Scientist: The target is peptidoglycan-associated lipoprotein from an Acidobacteriota bacterium, and the binder is a nanobody, each numbered sequentially.

Target: MSLSELNAQAPLSNVFFDYDQAELLGPARATLQQNAEWLQRWSSTRIIVEGHCDERGTNEYNLGLGERRAQAVREYLTSLGIAAGRVTMVSKGEEEPVCTDETESCWTRNRRGNFIITAK

Starting nanobody: QVQLQESGGGVVGPGGSLRLACAFSGRDVVIDNVAWFRQTPGEERDFVAAINYSGRRISYGDFVEGRFTITRDNAKNTVNLQMNFLKPEDTADYYCAARELRADGPSKTYWGQGTQVTVSS

Structure prediction before any mutation:
């Protein structure tokens, strides 16, 4: 299975954040526990964690917030036993949305940590 | 609920072209990735192509060799697969798969019913 096929199957679920927060809440922690189990089973994999924001705020502010979100995810995965060298962090700020409606439903989905598998 | 409908399959000679479309809809649905897969009877499913919401992250299966192009129109909630220079080995059922981002749980993948492509010599 190629990396492209693996990423198209998207075995690692996104995690979501509250407005203007980088704190991992209960649902996000539960999702990360499941992601960590996958990473333990497929122990040769490496990933990028992308931090994403909704559109509200400046690009510069949201680049910083995205960085803090990606960092929180990496720190939590490391606390679950995932080697830090397996995880690269990237902030996308508000530049890679998954919807563009100006609604809470859309903003909630854009406040996320996303996962890209970079080696298998 | 996400609803997927593939279209555009058919019969074509070698070297011909077909354009597949995947239309998706649903109330309060956010789709990040859309992918095409294909399957021949008795074989494992093959990855064909994938595209993300912005269209900036695109990937293809190795066998595509530059012959197919995936595009996405977010205003119409459609993803298209332009298939050129078709070969008999491209004969298969082609499936669209869409990944819904759910804020209250794991992502969920929905599959279409498939559209048959037949390349006859």

Colleague: Every structure and binding outcome we discuss is a computational prediction, not a measurement.

Scientist: In the first trial, does the nanobody's I31L with A35T strengthen or weaken the complex?

Colleague: The pair is predicted to weaken it. Position 31 in CDR1 only grazes target V98, and framework position 35 only grazes target A8, before and after. Binder D28 loses its salt bridge to target R109, but neither mutation can be singled out as the cause.

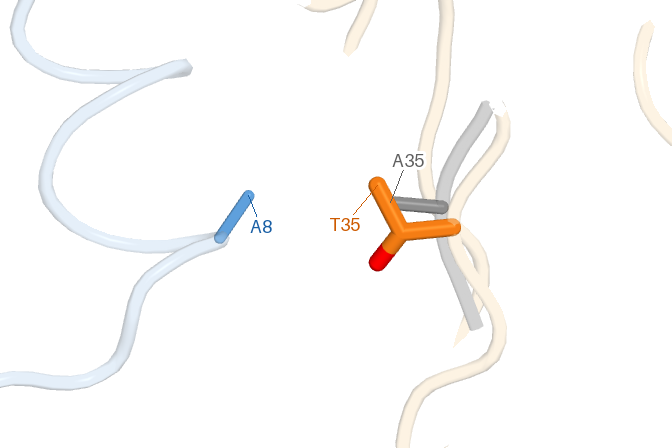
A35T beside target A8, with the old side chain in gray, the new one in orange and the target in blue. Only one of the repeated predictions is pictured each time, with dashes for its possible hydrogen bonds; some don't hold up in repeat predictions, and the text doesn't count them.

Scientist: Should I expect S59H with R102W to boost binding?

Colleague: No, expect a steep decline. In CDR2, H59 rests against target S4 more fully than serine does, while position 102 in CDR3 still only brushes target F16. Binder R56 gains packing against target E96. However, binder D28 loses its hydrogen bond to target S105 and its salt bridge to R109, and binder L101 comes away from target R112. Those losses may outweigh the gains.

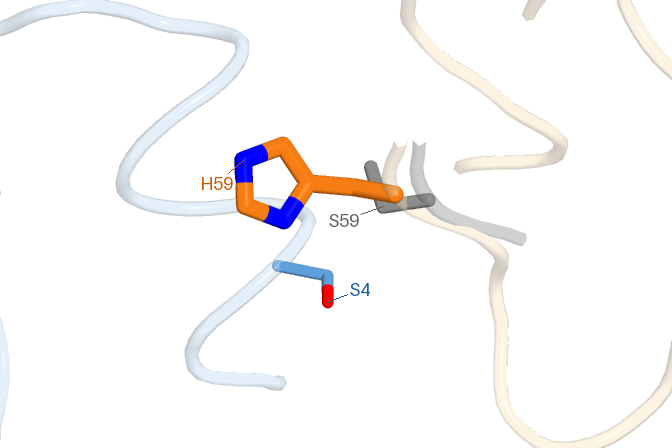
S59H beside target S4.

Scientist: Is V29S with A103P expected to enhance or reduce affinity?

Colleague: It is expected to enhance it, and both mutations enter the parent sequence, on which the next trial builds. Position 29 in CDR1 has no lasting contact either way. In CDR3, A103 only skims target F16, T108 and R109, whereas proline settles against them. Its ring may fill that space and stiffen the loop, though the paired change leaves the credit uncertain. The gain comes despite losing the salt bridge from binder D28 to target R109.

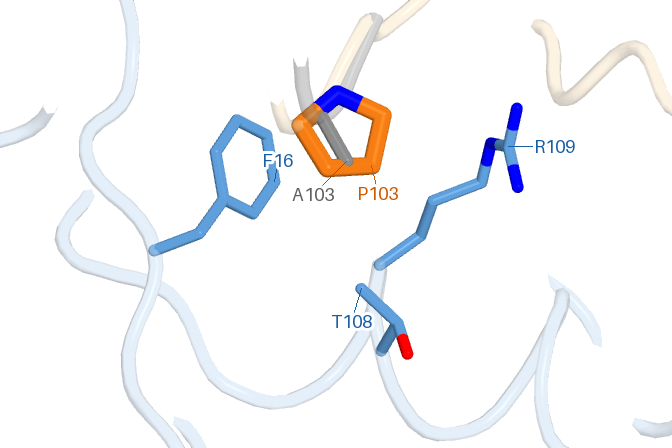
A103P with target F16, T108 and R109.

Scientist: Does D32Y with P103Y strengthen or weaken the complex?

Colleague: It greatly weakens the modelled complex. In the parent sequence, D32 in CDR1 lightly touches target V98 and R112, and P103 lies against target F16, T108 and R109. The mutant has no reliably predicted placement, so crowding by either tyrosine is only a guess.

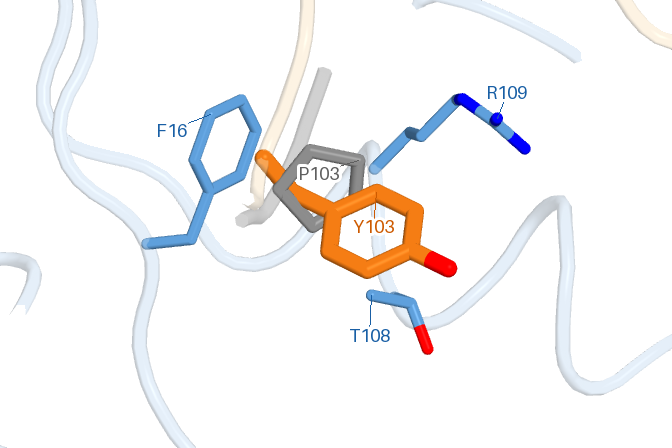
P103Y with target F16, T108 and R109.

Scientist: Should I expect a boost from R99Y?

Colleague: No, expect little change, so arginine stays. R99 in CDR3 lies against target A10, near the similarly charged target R112. Tyrosine removes that pairing, packs along target A8, Q9 and A10, and hydrogen-bonds to the A8 backbone. Binder D28 also regains its salt bridge. The contacts don't explain why these apparent gains bring no benefit.

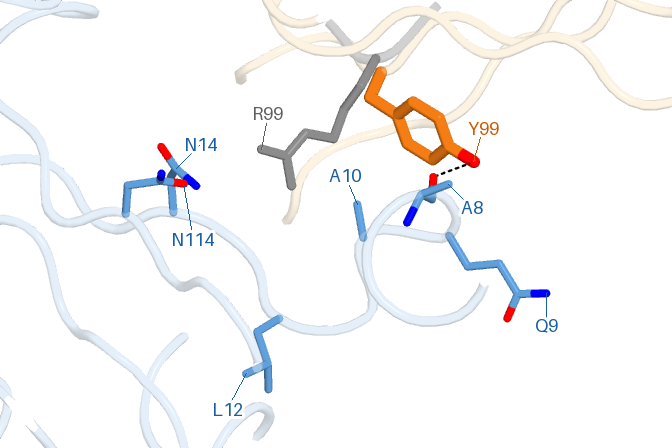
R99Y with target A8, Q9, A10, L12, N14 and N114.

Scientist: Is R102H expected to be affinity-enhancing or affinity-reducing?

Colleague: It is expected to be neither, and isn't kept. Both side chains scarcely reach target F16, which suggests a peripheral position. Binder L101 loses its packing against target R112 at no evident cost.

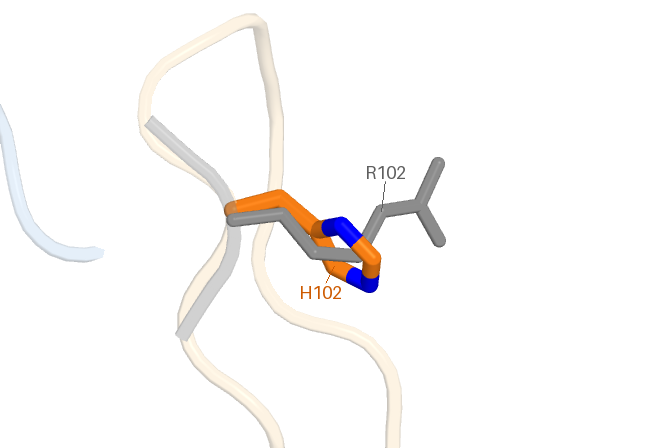
R102H, with no target residue near enough to be drawn.

Scientist: Does Y53W with R56N, both in CDR2, strengthen or weaken the complex?

Colleague: It does neither in the prediction, so the parent sequence stands. Tryptophan keeps tyrosine's contacts with target P97, V98 and C99, reaches T100 and hydrogen-bonds to the V98 backbone. Asparagine hydrogen-bonds to target E96, but gives up arginine's packing and salt bridge there and its bond to the target E95 backbone. Binder S54 also loses its hydrogen bond to E96. The gains and losses may cancel.

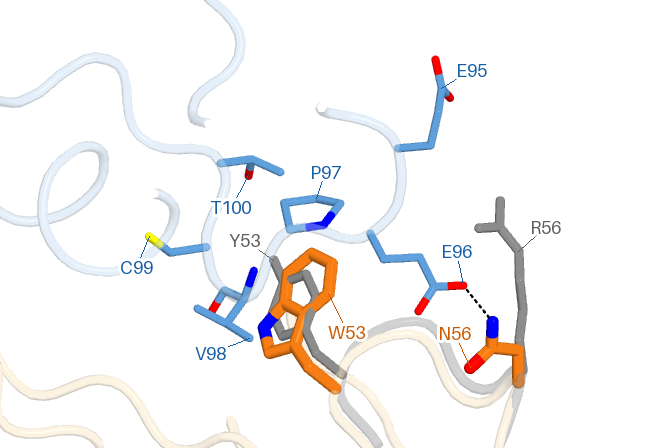
Y53W and R56N with target residues E95 through T100.

Scientist: Should I expect V30L to boost binding?

Colleague: No, expect a large decline. V30 in CDR1 nestles against target V98, C99 and R109, while leucine keeps only R109. Both are hydrophobic, so valine's compact shape probably matters. Binder R57 also ends up near the positive charge of target K92, although binder R99 no longer sits close to target R112.

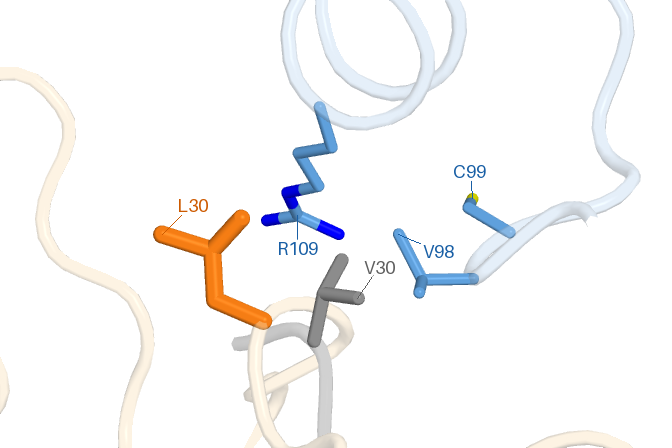
V30L with target V98, C99 and R109.

Scientist: Is Y53L expected to raise or lower affinity?

Colleague: It is expected to lower it sharply. Tyrosine covers target P97, V98 and C99, and with leucine no dependable binding arrangement emerges. A broad aromatic ring may suit this surface better than a branched chain, but there are no new contacts to compare.

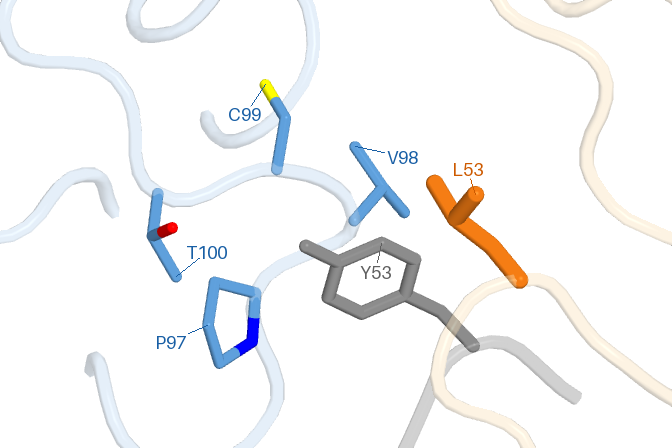
Y53L with target P97, V98, C99 and T100.

Scientist: Does R57I strengthen or weaken the complex?

Colleague: It is predicted to weaken it considerably. R57 in CDR2 leans on target I116, whereas isoleucine makes no persistent contact. Arginine's length probably supplies the reach, and a more hydrophobic residue is little use if it falls short.

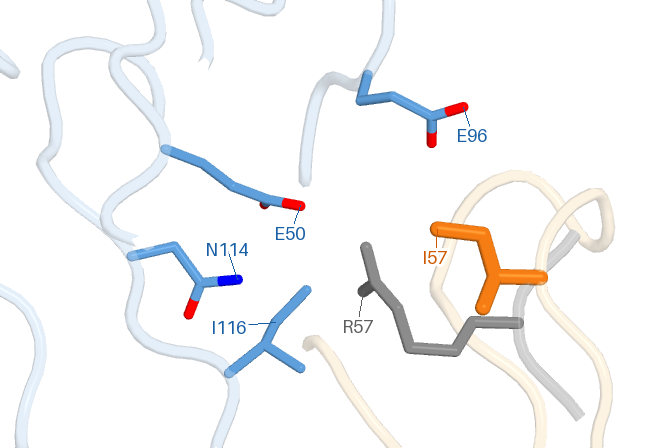
R57I with target E50, E96, N114 and I116.

Scientist: Should I expect N33L to boost binding?

Colleague: Yes, a boost is predicted, and L33 joins the parent sequence. In CDR1, asparagine only grazes target N7, while leucine packs against target A8, a plausible match of nonpolar side chains. Binder L101 also shifts, gaining contact with target F16 and losing it with R112.

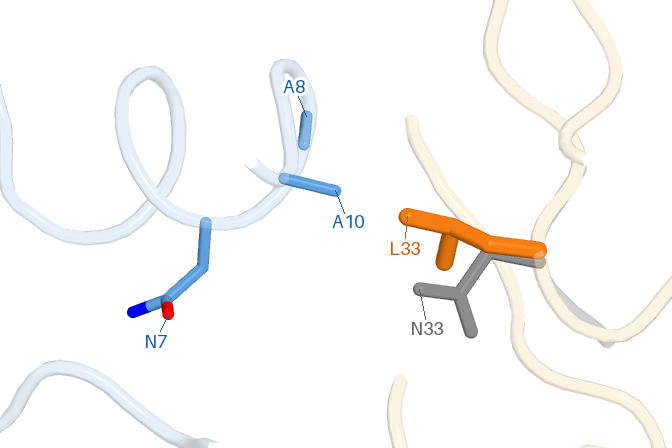
N33L with target N7, A8 and A10.

Scientist: Is Y53M expected to enhance or reduce affinity?

Colleague: It is expected to reduce it. Tyrosine's packing against target P97, V98 and C99 disappears, methionine finds no stable contact, and binder S54 loses its hydrogen bond to target E96. As with leucine, hydrophobicity alone seems unable to replace the ring.

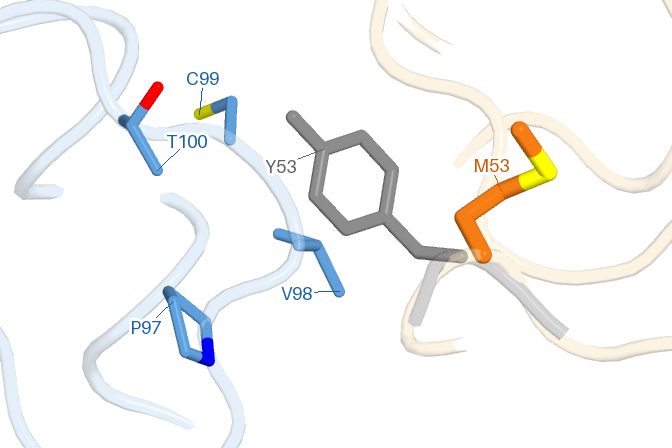
Y53M with target P97, V98, C99 and T100.

Scientist: Does L33F strengthen or weaken the complex?

Colleague: It weakens the predicted complex, so leucine stays. Phenylalanine keeps the contact with target A8 and adds A10, which doesn't explain the decline. Its larger, rigid ring may fit less comfortably.

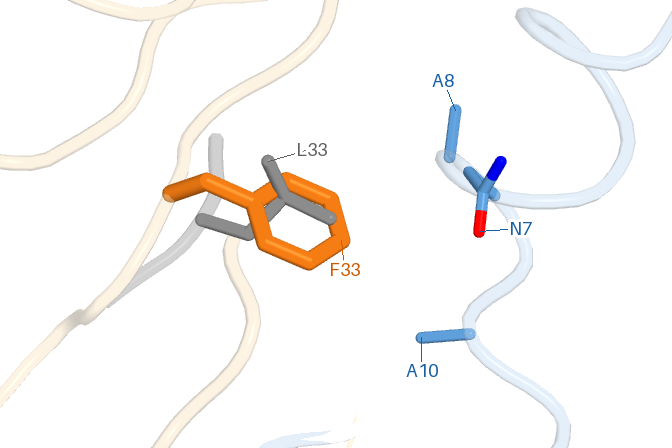
L33F with target N7, A8 and A10.

Scientist: Should I expect better binding from V30W?

Colleague: No, expect a large drop. Tryptophan retains target C99 and R109 and reaches S105 and C106, but loses V98. Leucine here also loses target V98, which suggests that larger side chains cannot sit where valine does.

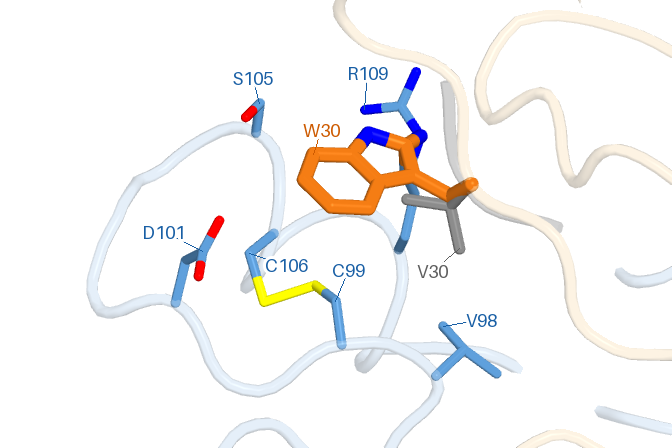
V30W with target V98, C99, D101, S105, C106 and R109.

Scientist: Is S107D expected to be affinity-enhancing or affinity-reducing?

Colleague: It is expected to be enhancing, and is carried forward. This CDR3 position keeps its backbone hydrogen bond to target S13. Aspartate adds packing against target S13 and N14, and hydrogen bonds to both the backbone and side chain of N14. Its carboxylate probably suits the donors on that loop. Binder R99 also gains a hydrogen bond to target N114.

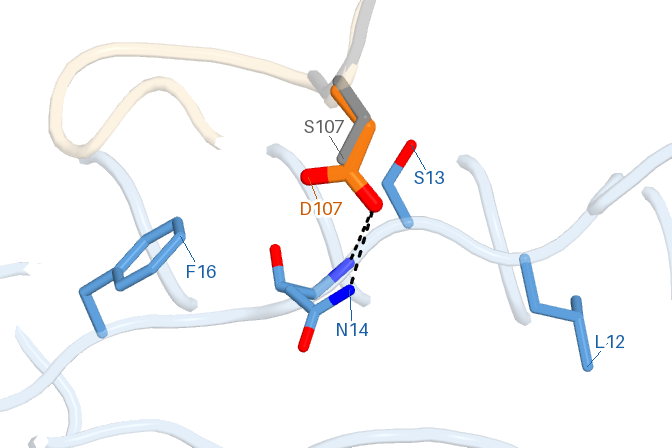
S107D with target L12, S13, N14 and F16.

Scientist: Does L101I strengthen or weaken the complex?

Colleague: It is predicted to weaken it. L101 in CDR3 sits against target N14, F16, V98 and R112, with a backbone hydrogen bond to target R109. Isoleucine keeps only F16 and V98. Branching closer to the backbone probably spoils the fit.

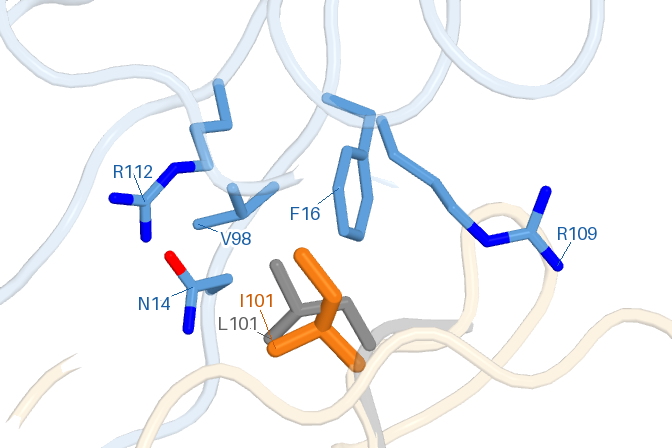
L101I with target N14, F16, V98, R109 and R112.

Scientist: Which design comes out best overall?

Colleague: The one carrying V29S, N33L, A103P and S107D. It is predicted to bind far better than the starting nanobody, and its interface is modelled with confidence.

Final nanobody: QVQLQESGGGVVGPGGSLRLACAFSGRDSVIDLVAWFRQTPGEERDFVAAINYSGRRISYGDFVEGRFTITRDNAKNTVNLQMNFLKPEDTADYYCAARELRPDGPDKTYWGQGTQVTVSS

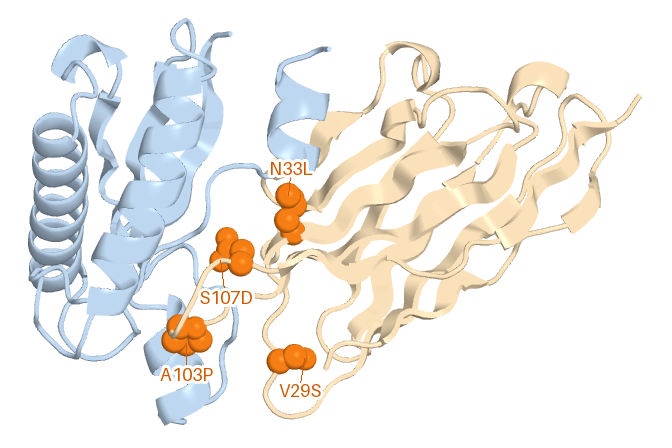
The whole final complex, with the target in pale blue, the binder in pale orange and the side chains that differ from the start as orange spheres.

Scientist: What does this target want from a binder?

Colleague: The predictions favor closely fitted packing around the target's V98 loop: a compact valine at binder position 30, an aromatic ring at 53 and leucine at 101. They also favor leucine at 33 against target A8, a long arginine at 57 reaching target I116, and aspartate at 107 bonding to target N14. Proline at 103, introduced together with serine at 29, appears to suit target F16, T108 and R109.

In the final model, binder S54 and R56 add polar contacts with target E96, binder D32 forms a salt bridge with target R112, and framework F47 rests on target S4, E5 and A8, though no trial isolates their value.

The predictions argue against enlarging binder position 30, removing the ring at 53, or placing phenylalanine at 33 or isoleucine at 57 or 101. They reward side chains whose shape and polarity match the site, and extra contacts alone are no assurance of improvement.